The target is a carrier domain-containing protein from Paenibacillus.

Target sequence: MLYLNEQVIEETVKNYVKEFDRTTNLLGVTSVRNIIYILTDLENELGFQINDSFVREIKDLTVEKLIEVIPKHLK

Starting nanobody, numbered sequentially along the chain: EVQLVESGGGLVQPGRSLTLSCAASGFTSVLGIMGWYRQAPGKQRELVAAILAENTYSADSVKGRFTISRDNAKNSIYLQMNSLRPEDTALYYCALYEPPRSGEGPGPEQYWGQGTQVTVSS

Structure prediction before any mutation:
């Protein structure tokens, strides 16, 4: 059980977004540039691969969806 | 070598609709976020809508009226603009944002098209 990944995901988002909950659409609360930084920081920190499969599973760009989907793409 | 080509702008009456198109080429990252920005005279350029895969966002000022979509086969995005108002008059730009290759450079790169004019007037 990797609730540590949940903490890493939330902390990474907090580096770029001051106010959110797990259901907040991140595209609506920060710049497009920051979204790229969030995703690449998570890729590096958690060691998963961002590919077409991953991007297609993220139907809503939220912390909740990231927590759900990222573990499926760990290296 | 990223190229973004907008089309679909024009002069329309209030309450009418337009569809903007943007064809993209030369980008390679699945992290490419595409969007529409607009700049009215005397104002700063503002984000209107953005899309990453199936994730979409629209600014509050256009929510419910403008819809962004993507056609992956044509490598294009669209902005469907309904119920147009005079305050929507602006130069509309397509943009692409993606990380630099191999982590080099000052950070994510942003590319812009030349813009397409939308004028909403009686």
């Amino acid at each position: 059980m990797l609730y540590l990944n949940e903490q890493v995901i939330e902390e990474t988002v907090k580096n770029y977004v001051k106010e959110f909950d797990r259901t907040t659409n991140l595209l609506g609360v920060t710049s497009v540039r920051n979204i790229i930084y969030i995703l690449t920081d998570l890729e590096n920190e958690l060691g998963f691969q961002i590919n077409d499969s991953f991007v297609r599973e993220i139907k809503d760009l939220t912390v909740e969806k990231l927590i759900e989907v990222i573990p499926k793409h760990l290296k | 070598e990223v190229q973004l080509v907008e089309s679909g702008g024009g002069l329309v009456q209030p309450g009418r609709s337009l569809t903007l198109s943007c064809a993209a080429s030369g980008f390679t990252s699945v992290l490419g976020i595409m969007g529409w920005y607009r700049q009215a005279p005397g104002k700063q350029r503002e984000l209107v809508a953005a899309i990453l895969a199936e994730n979409t966002y629209s600014a509050d000022s256009v929510k419910g009226r403008f819809t962004i979509s993507r056609d992956n086969a044509k490598n294009s995005i669209y902005l469907q603009m309904n119920s147009l108002r005079p305050e929507d008059t602006a130069l509309y730009y397509c943009a692409l944002y993606e990380p630099p290759r191999s982590g080099e450079g000052p950070g994510p790169e942003q590319y812009w098209g030349q813009g397409t004019q939308v004028t909403v007037s009686s």

All structures and outcomes here are computed, not measured.

The first trial puts glutamate in place of Gly107 in the binder's CDR3. The predicted outcome is no real change in binding. Glycine only grazes target Tyr37, while glutamate hydrogen-bonds to it, but binder Pro108 loses contact with target Arg33, perhaps cancelling the benefit. The starting design remains the incumbent, the best so far.

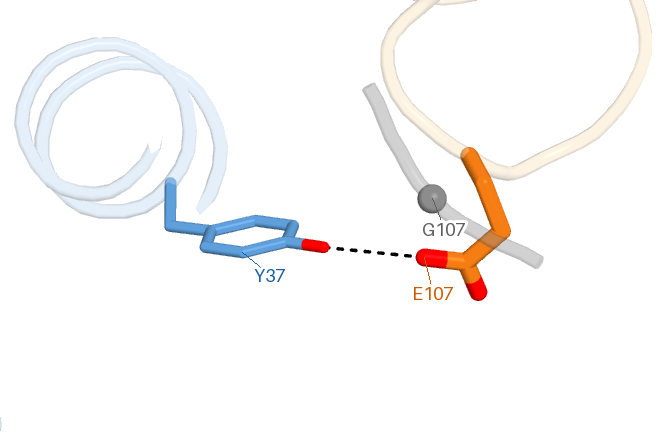
Glutamate (orange) in place of Gly107 (gray), with target Tyr37 (blue). In every panel, a dashed line is a polar contact in that particular model; the text counts only contacts that most of the models share.

Alanine in place of Asn55, in CDR2, is predicted to be strongly affinity-enhancing and is adopted. Alanine gives up a hydrogen bond to the backbone of target Ile58 while still resting against Asp60 and Leu61. Possibly that bond does not repay the cost of stripping water from asparagine's amide.

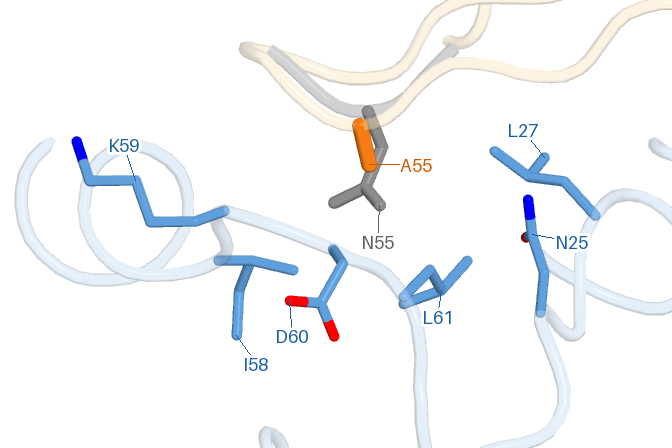
Alanine in place of Asn55, with target Ile58, Asp60 and Leu61.

Glutamate in place of Gln110, in CDR3, is expected to make a tighter binder than the incumbent. Glutamine has no lasting target contact, whereas glutamate forms a salt bridge with target Arg33. Pairing opposite charges probably explains the gain, and the swap is kept.

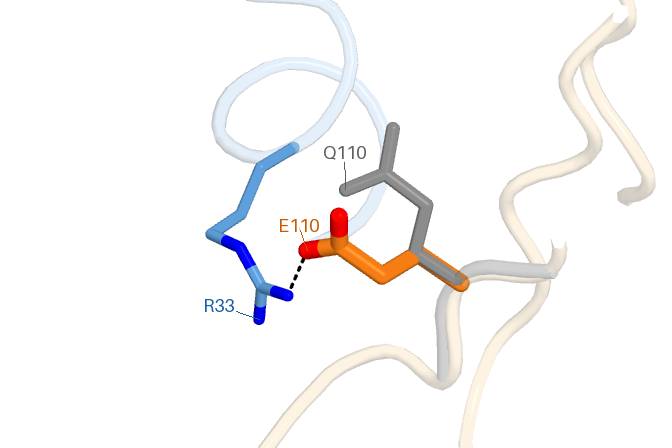
Glutamate in place of Gln110, with target Arg33.

With tryptophan in place of Gly107, modelled binding is weaker than in the incumbent. The large ring lies against target Tyr37, which glycine hardly reaches, and binder Val30 gains contact with target Val55. These added contacts do not explain the loss. Glycine stays.

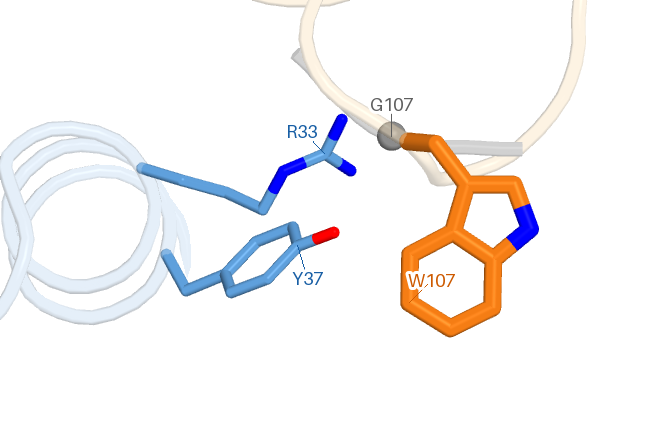
Tryptophan in place of Gly107, with target Arg33 and Tyr37.

Valine in place of Leu52, in CDR2, has a negative effect on predicted binding. Leucine touches target Val55 and Leu61, while valine meets Leu27 instead. Binder Leu31 gains target Ile36, and binder Val30 loses target Asp52. Leucine's longer reach may suit this hydrophobic patch better, and it is retained.

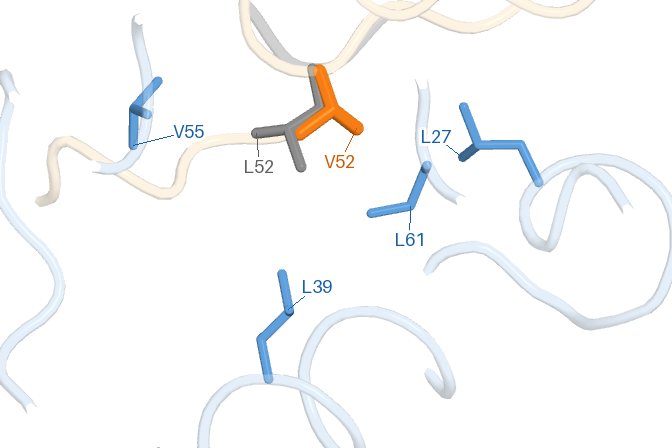
Valine in place of Leu52, with target Leu27, Val55 and Leu61.

For asparagine in place of Thr56, in CDR2, the computed outcome is essentially unchanged binding. Both residues hydrogen-bond to target Asn25 through their backbone, which plausibly makes the side chain unimportant. The incumbent stands.

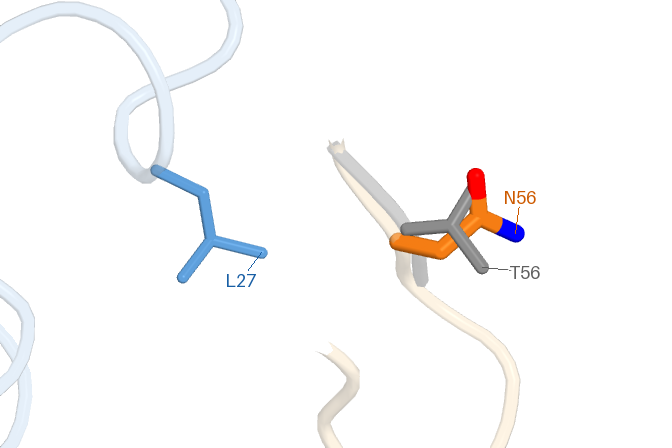
Asparagine in place of Thr56, with target Leu27.

Valine in place of Pro108, in CDR3, is modelled as affinity-enhancing and carries forward. Valine preserves the contacts with target Arg33, Ile36 and Tyr37, and its backbone adds a hydrogen bond to Arg33. Binder framework residue Leu47 also meets target Val32. Removing proline's ring may let the loop settle more favorably.

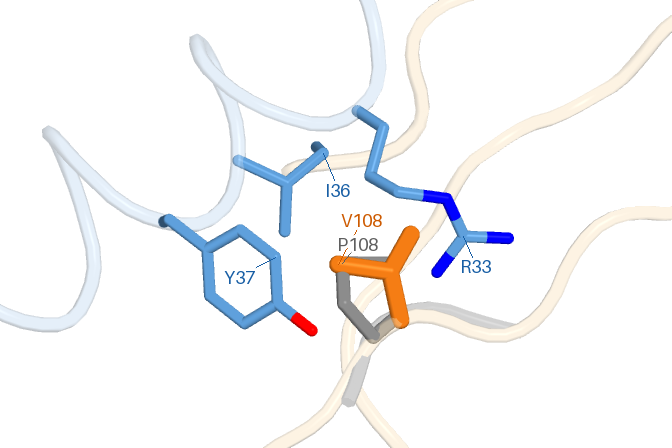
Valine in place of Pro108, with target Arg33, Ile36 and Tyr37.

Aspartate in place of Ser58, in CDR2, is expected to make the binder neither tighter nor looser. Neither residue engages the target consistently, so the new charge apparently has no partner. Serine stays.

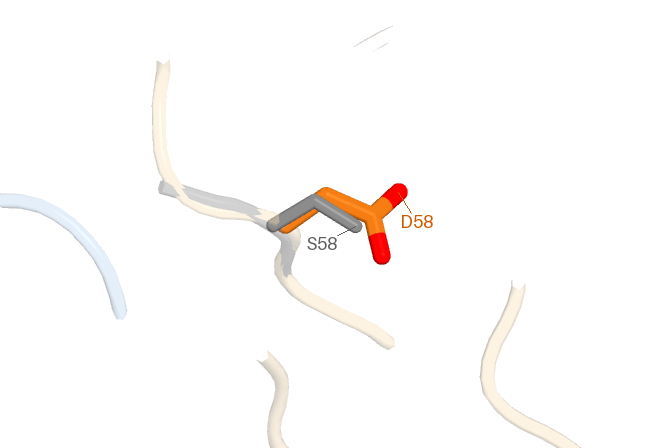
Aspartate in place of Ser58, with no target residue nearby.

With glycine in place of Glu104, in CDR3, predicted binding is about as strong as in the incumbent. This position has no stable target contact before or after, suggesting that its charge contributes little. The swap is dropped.

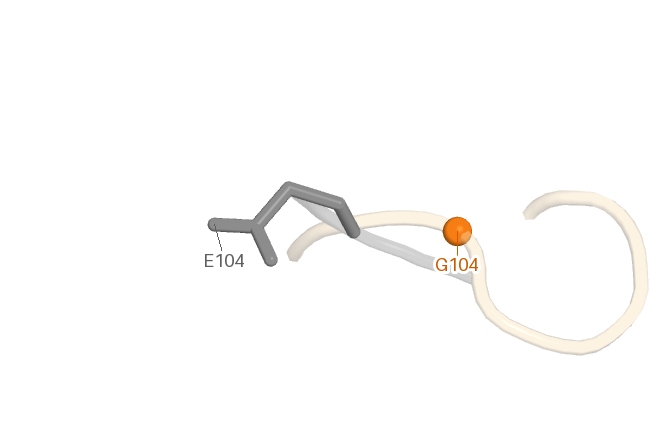
Glycine in place of Glu104, with no target residue nearby.

The next trial combines glutamate in place of Ala55, glutamate in place of Tyr57 and phenylalanine in place of Pro99. The effect on computed binding is strongly negative, and the incumbent stands. In CDR2, both glutamates hydrogen-bond to target Asn25, and Glu57 keeps tyrosine's contacts with target Leu27 and Gly28. However, Glu55 brings a negative charge close to target Asp60, where alanine is neutral. In CDR3, Phe99 keeps target Ile36 and trades Thr40 for Leu39 and Ile50, while binder Val30 and Leu31 lose contacts. Charge repulsion is a plausible cause, but no swap is tested alone.

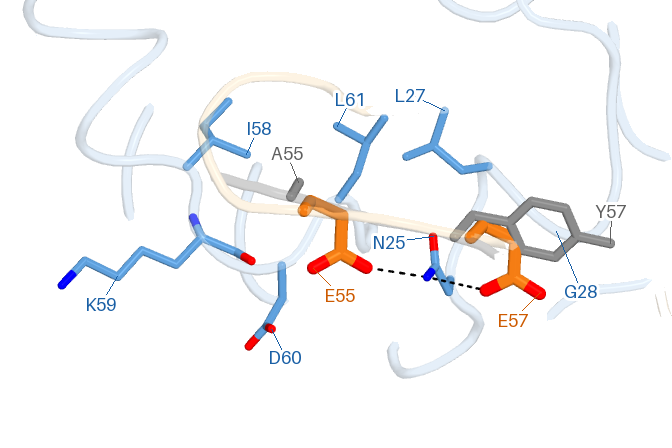
Glutamates in place of Ala55 and Tyr57, with target Asn25, Leu27, Gly28 and Asp60.

Asparagine in place of Ala53, in CDR2, comes with leucine in place of Pro99. The predicted outcome is a gain in binding, and both are kept. Alanine simply touches target Val55, whereas asparagine also leans on Arg56 and hydrogen-bonds to the backbone of Val55, Arg56 and Ile58. Leu99 retains target Ile36 and exchanges Thr40 for Ile50, as CDR1 contacts rearrange. An amide suits exposed backbone because it both donates and accepts hydrogen bonds, though either swap could supply the gain.

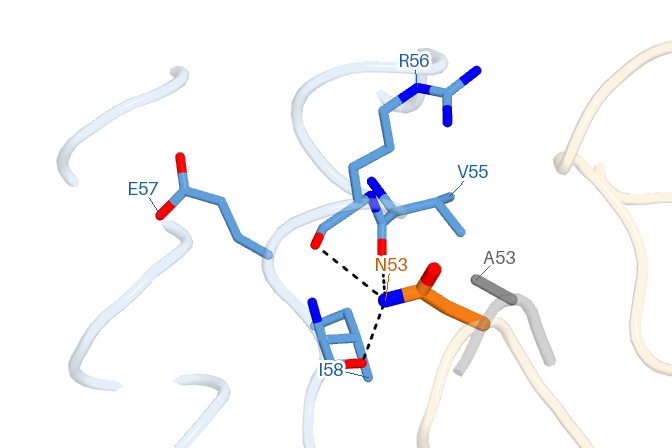
Asparagine in place of Ala53, with target Val55, Arg56 and Ile58.

Tyrosine in place of Gly32 in CDR1, threonine in place of Leu99 and serine in place of Gly107 are together predicted to be affinity-enhancing. All three join the incumbent. Positions 32 and 107 make no persistent target contact in either design, and Thr99 keeps target Ile36 but releases Ile50. Binder Val30 regains target Ile50 and Asn51, and binder Leu31 regains target Leu39, while both leave target Val55. The benefit may be indirect, through this resettling of CDR1.

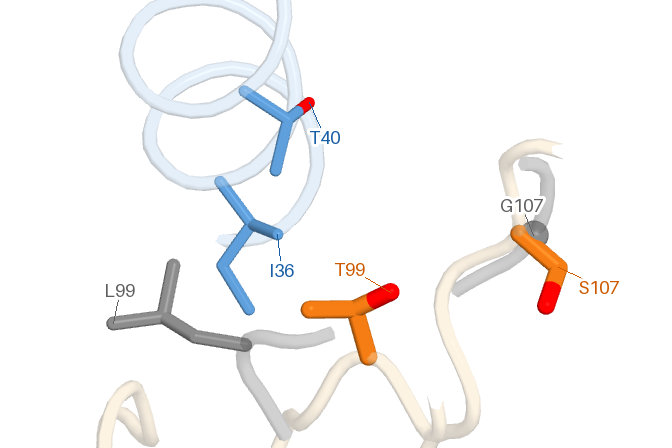
Threonine in place of Leu99 and serine in place of Gly107, with target Ile36 and Thr40 and the old binder overlaid on the new pose.

Aspartate in place of Glu54, in CDR2, is expected to leave binding neither tighter nor looser. The shorter acid preserves both the salt bridge to target Lys59 and the backbone-to-backbone hydrogen bond with target Ile58, so it seems to do the same job. Glutamate stays.

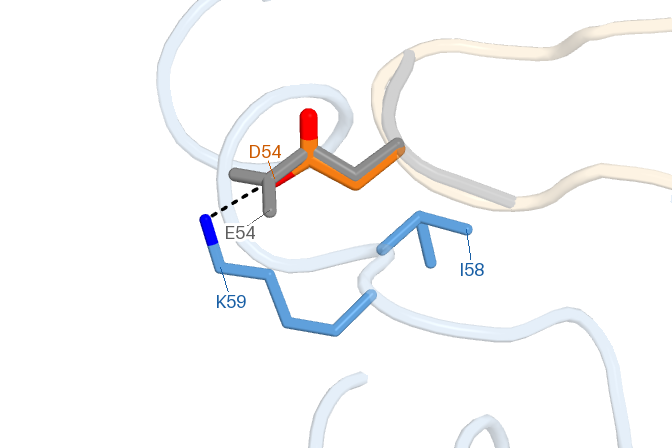
Aspartate in place of Glu54, with target Ile58 and Lys59.

With glutamate in place of Ala55, methionine in place of Tyr57 and glutamate in place of CDR3's Tyr97, modelled binding is far weaker than in the incumbent. Glu55 again hydrogen-bonds to target Asn25 and sits against Asp60, but loses Leu61. Met57 keeps target Leu27 and Gly28. Glu97 still touches target Val32 and replaces packing against Arg33 with a hydrogen bond to its backbone. Binder Glu54 also loses its backbone bond to target Ile58. An acid at position 55 is again a suspect, though unproven, and all three swaps are discarded.

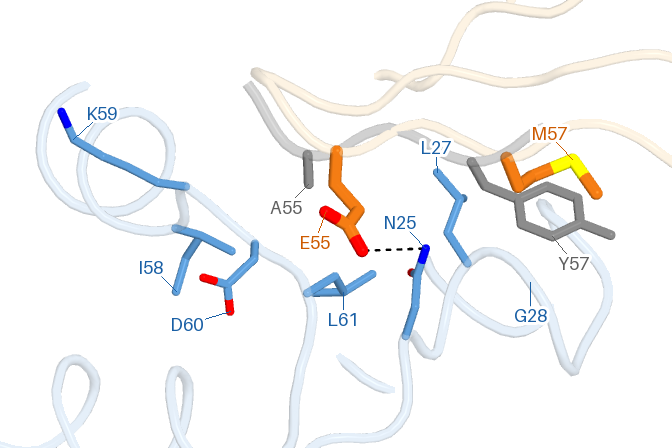
Glutamate in place of Ala55 and methionine in place of Tyr57, with target Asn25, Leu27 and Asp60.

Histidine in place of Arg101, in CDR3, has a neutral effect on predicted binding. Arginine's salt bridge to target Glu43 disappears, and histidine finds no steady partner. That bridge may be worth little, as is common when water competes for the charges. The incumbent is unchanged.

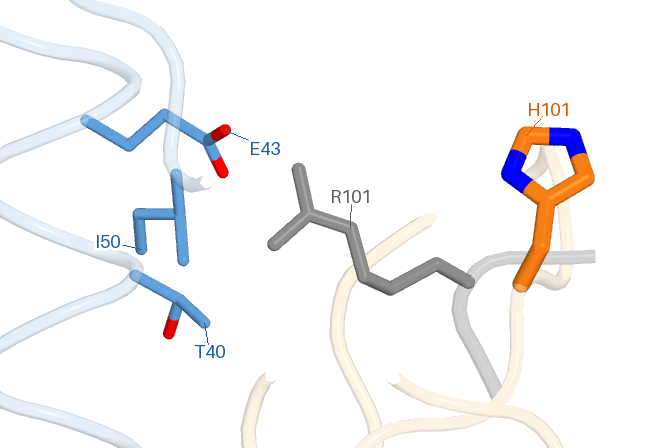
Histidine in place of Arg101, with target Thr40, Glu43 and Ile50.

For isoleucine in place of Asn53 with serine in place of Tyr97, the computed outcome is a loss of binding. Isoleucine still touches target Val55 and Arg56 but cannot make asparagine's hydrogen bonds, and binder Glu54 loses its bond to target Ile58. Serine only brushes target Val32 and Ile36, where tyrosine rests on Val32 and Arg33. Either swap could be responsible, and neither is kept.

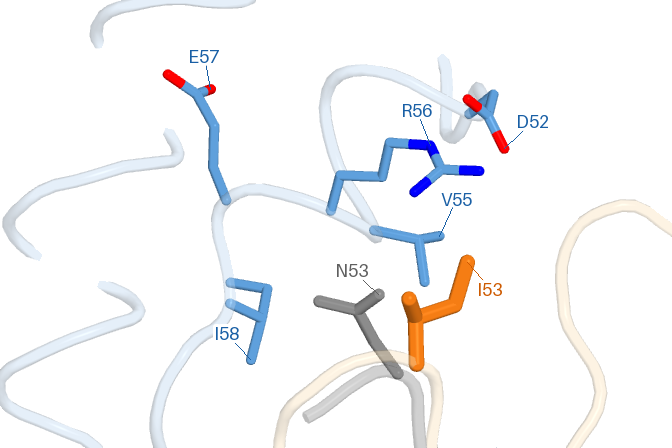
Isoleucine in place of Asn53, with target Val55, Arg56 and Ile58.

Asparagine in place of Tyr97 is modelled as affinity-neutral. It keeps contact with target Val32 and lets go of Arg33, suggesting that the aromatic ring is dispensable. Tyrosine remains in the incumbent.

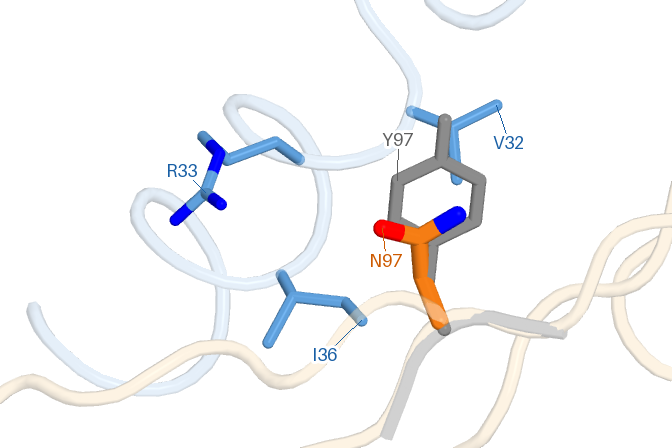
Asparagine in place of Tyr97, with target Val32, Arg33 and Ile36.

Leucine in place of Ala55, with serine in place of CDR3's Glu98, is expected to make a looser binder, and the pair is dropped. Position 98 only skims target Ile36 either way. Leucine adds target Lys59 to alanine's contacts, but binder Asn53 loses its hydrogen bonds to target Arg56 and Ile58, and binder Leu52 also loses Ile58. The added bulk may displace CDR2, although the serine could contribute.

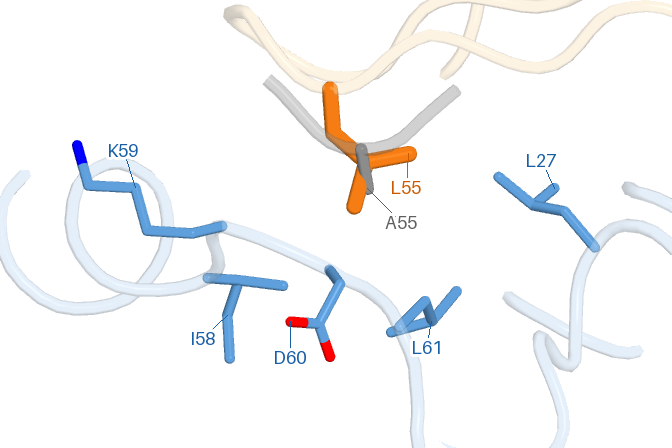
Leucine in place of Ala55, with target Ile58, Lys59, Asp60 and Leu61.

The best design overall carries Tyr32, Asn53, Ala55, Thr99, Ser107, Val108 and Glu110. It is predicted to bind far better than the starting nanobody, with a confidently modelled interface.

Final sequence: EVQLVESGGGLVQPGRSLTLSCAASGFTSVLYIMGWYRQAPGKQRELVAAILNEATYSADSVKGRFTISRDNAKNSIYLQMNSLRPEDTALYYCALYETPRSGEGPSVEEYWGQGTQVTVSS

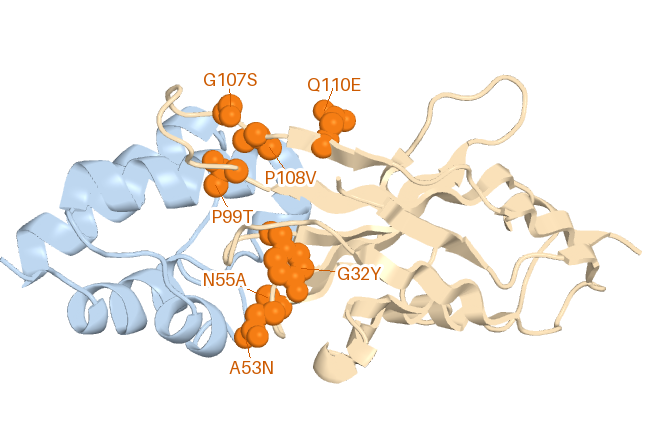
The final complex, with the target pale blue, the binder pale orange and the changed side chains as orange spheres.

Against this target, the predictions favor a CDR2 fitted closely to the stretch from target Val55 to Leu61. On the binder, that means leucine at 52, an amide at 53 to hydrogen-bond with the target's backbone, either acid at 54 facing target Lys59, and a small, neutral alanine at 55. In CDR3, they favor valine at 108 against target Arg33, Ile36 and Tyr37, and glutamate at 110 to pair with Arg33. The binder's nonpolar Val30, Leu31 and Ile33, never varied here, cover a hydrophobic patch that includes target Ile36, Leu39 and Ile50, and a modest side chain at 99 may leave them room.

The predictions argue against valine at binder position 52 and tryptophan at 107. Less directly, from combined swaps, they argue against acidic or bulky residues at 55 and against losing the amide at 53. Extra contacts alone do not ensure better predicted binding, especially when neighboring residues lose theirs.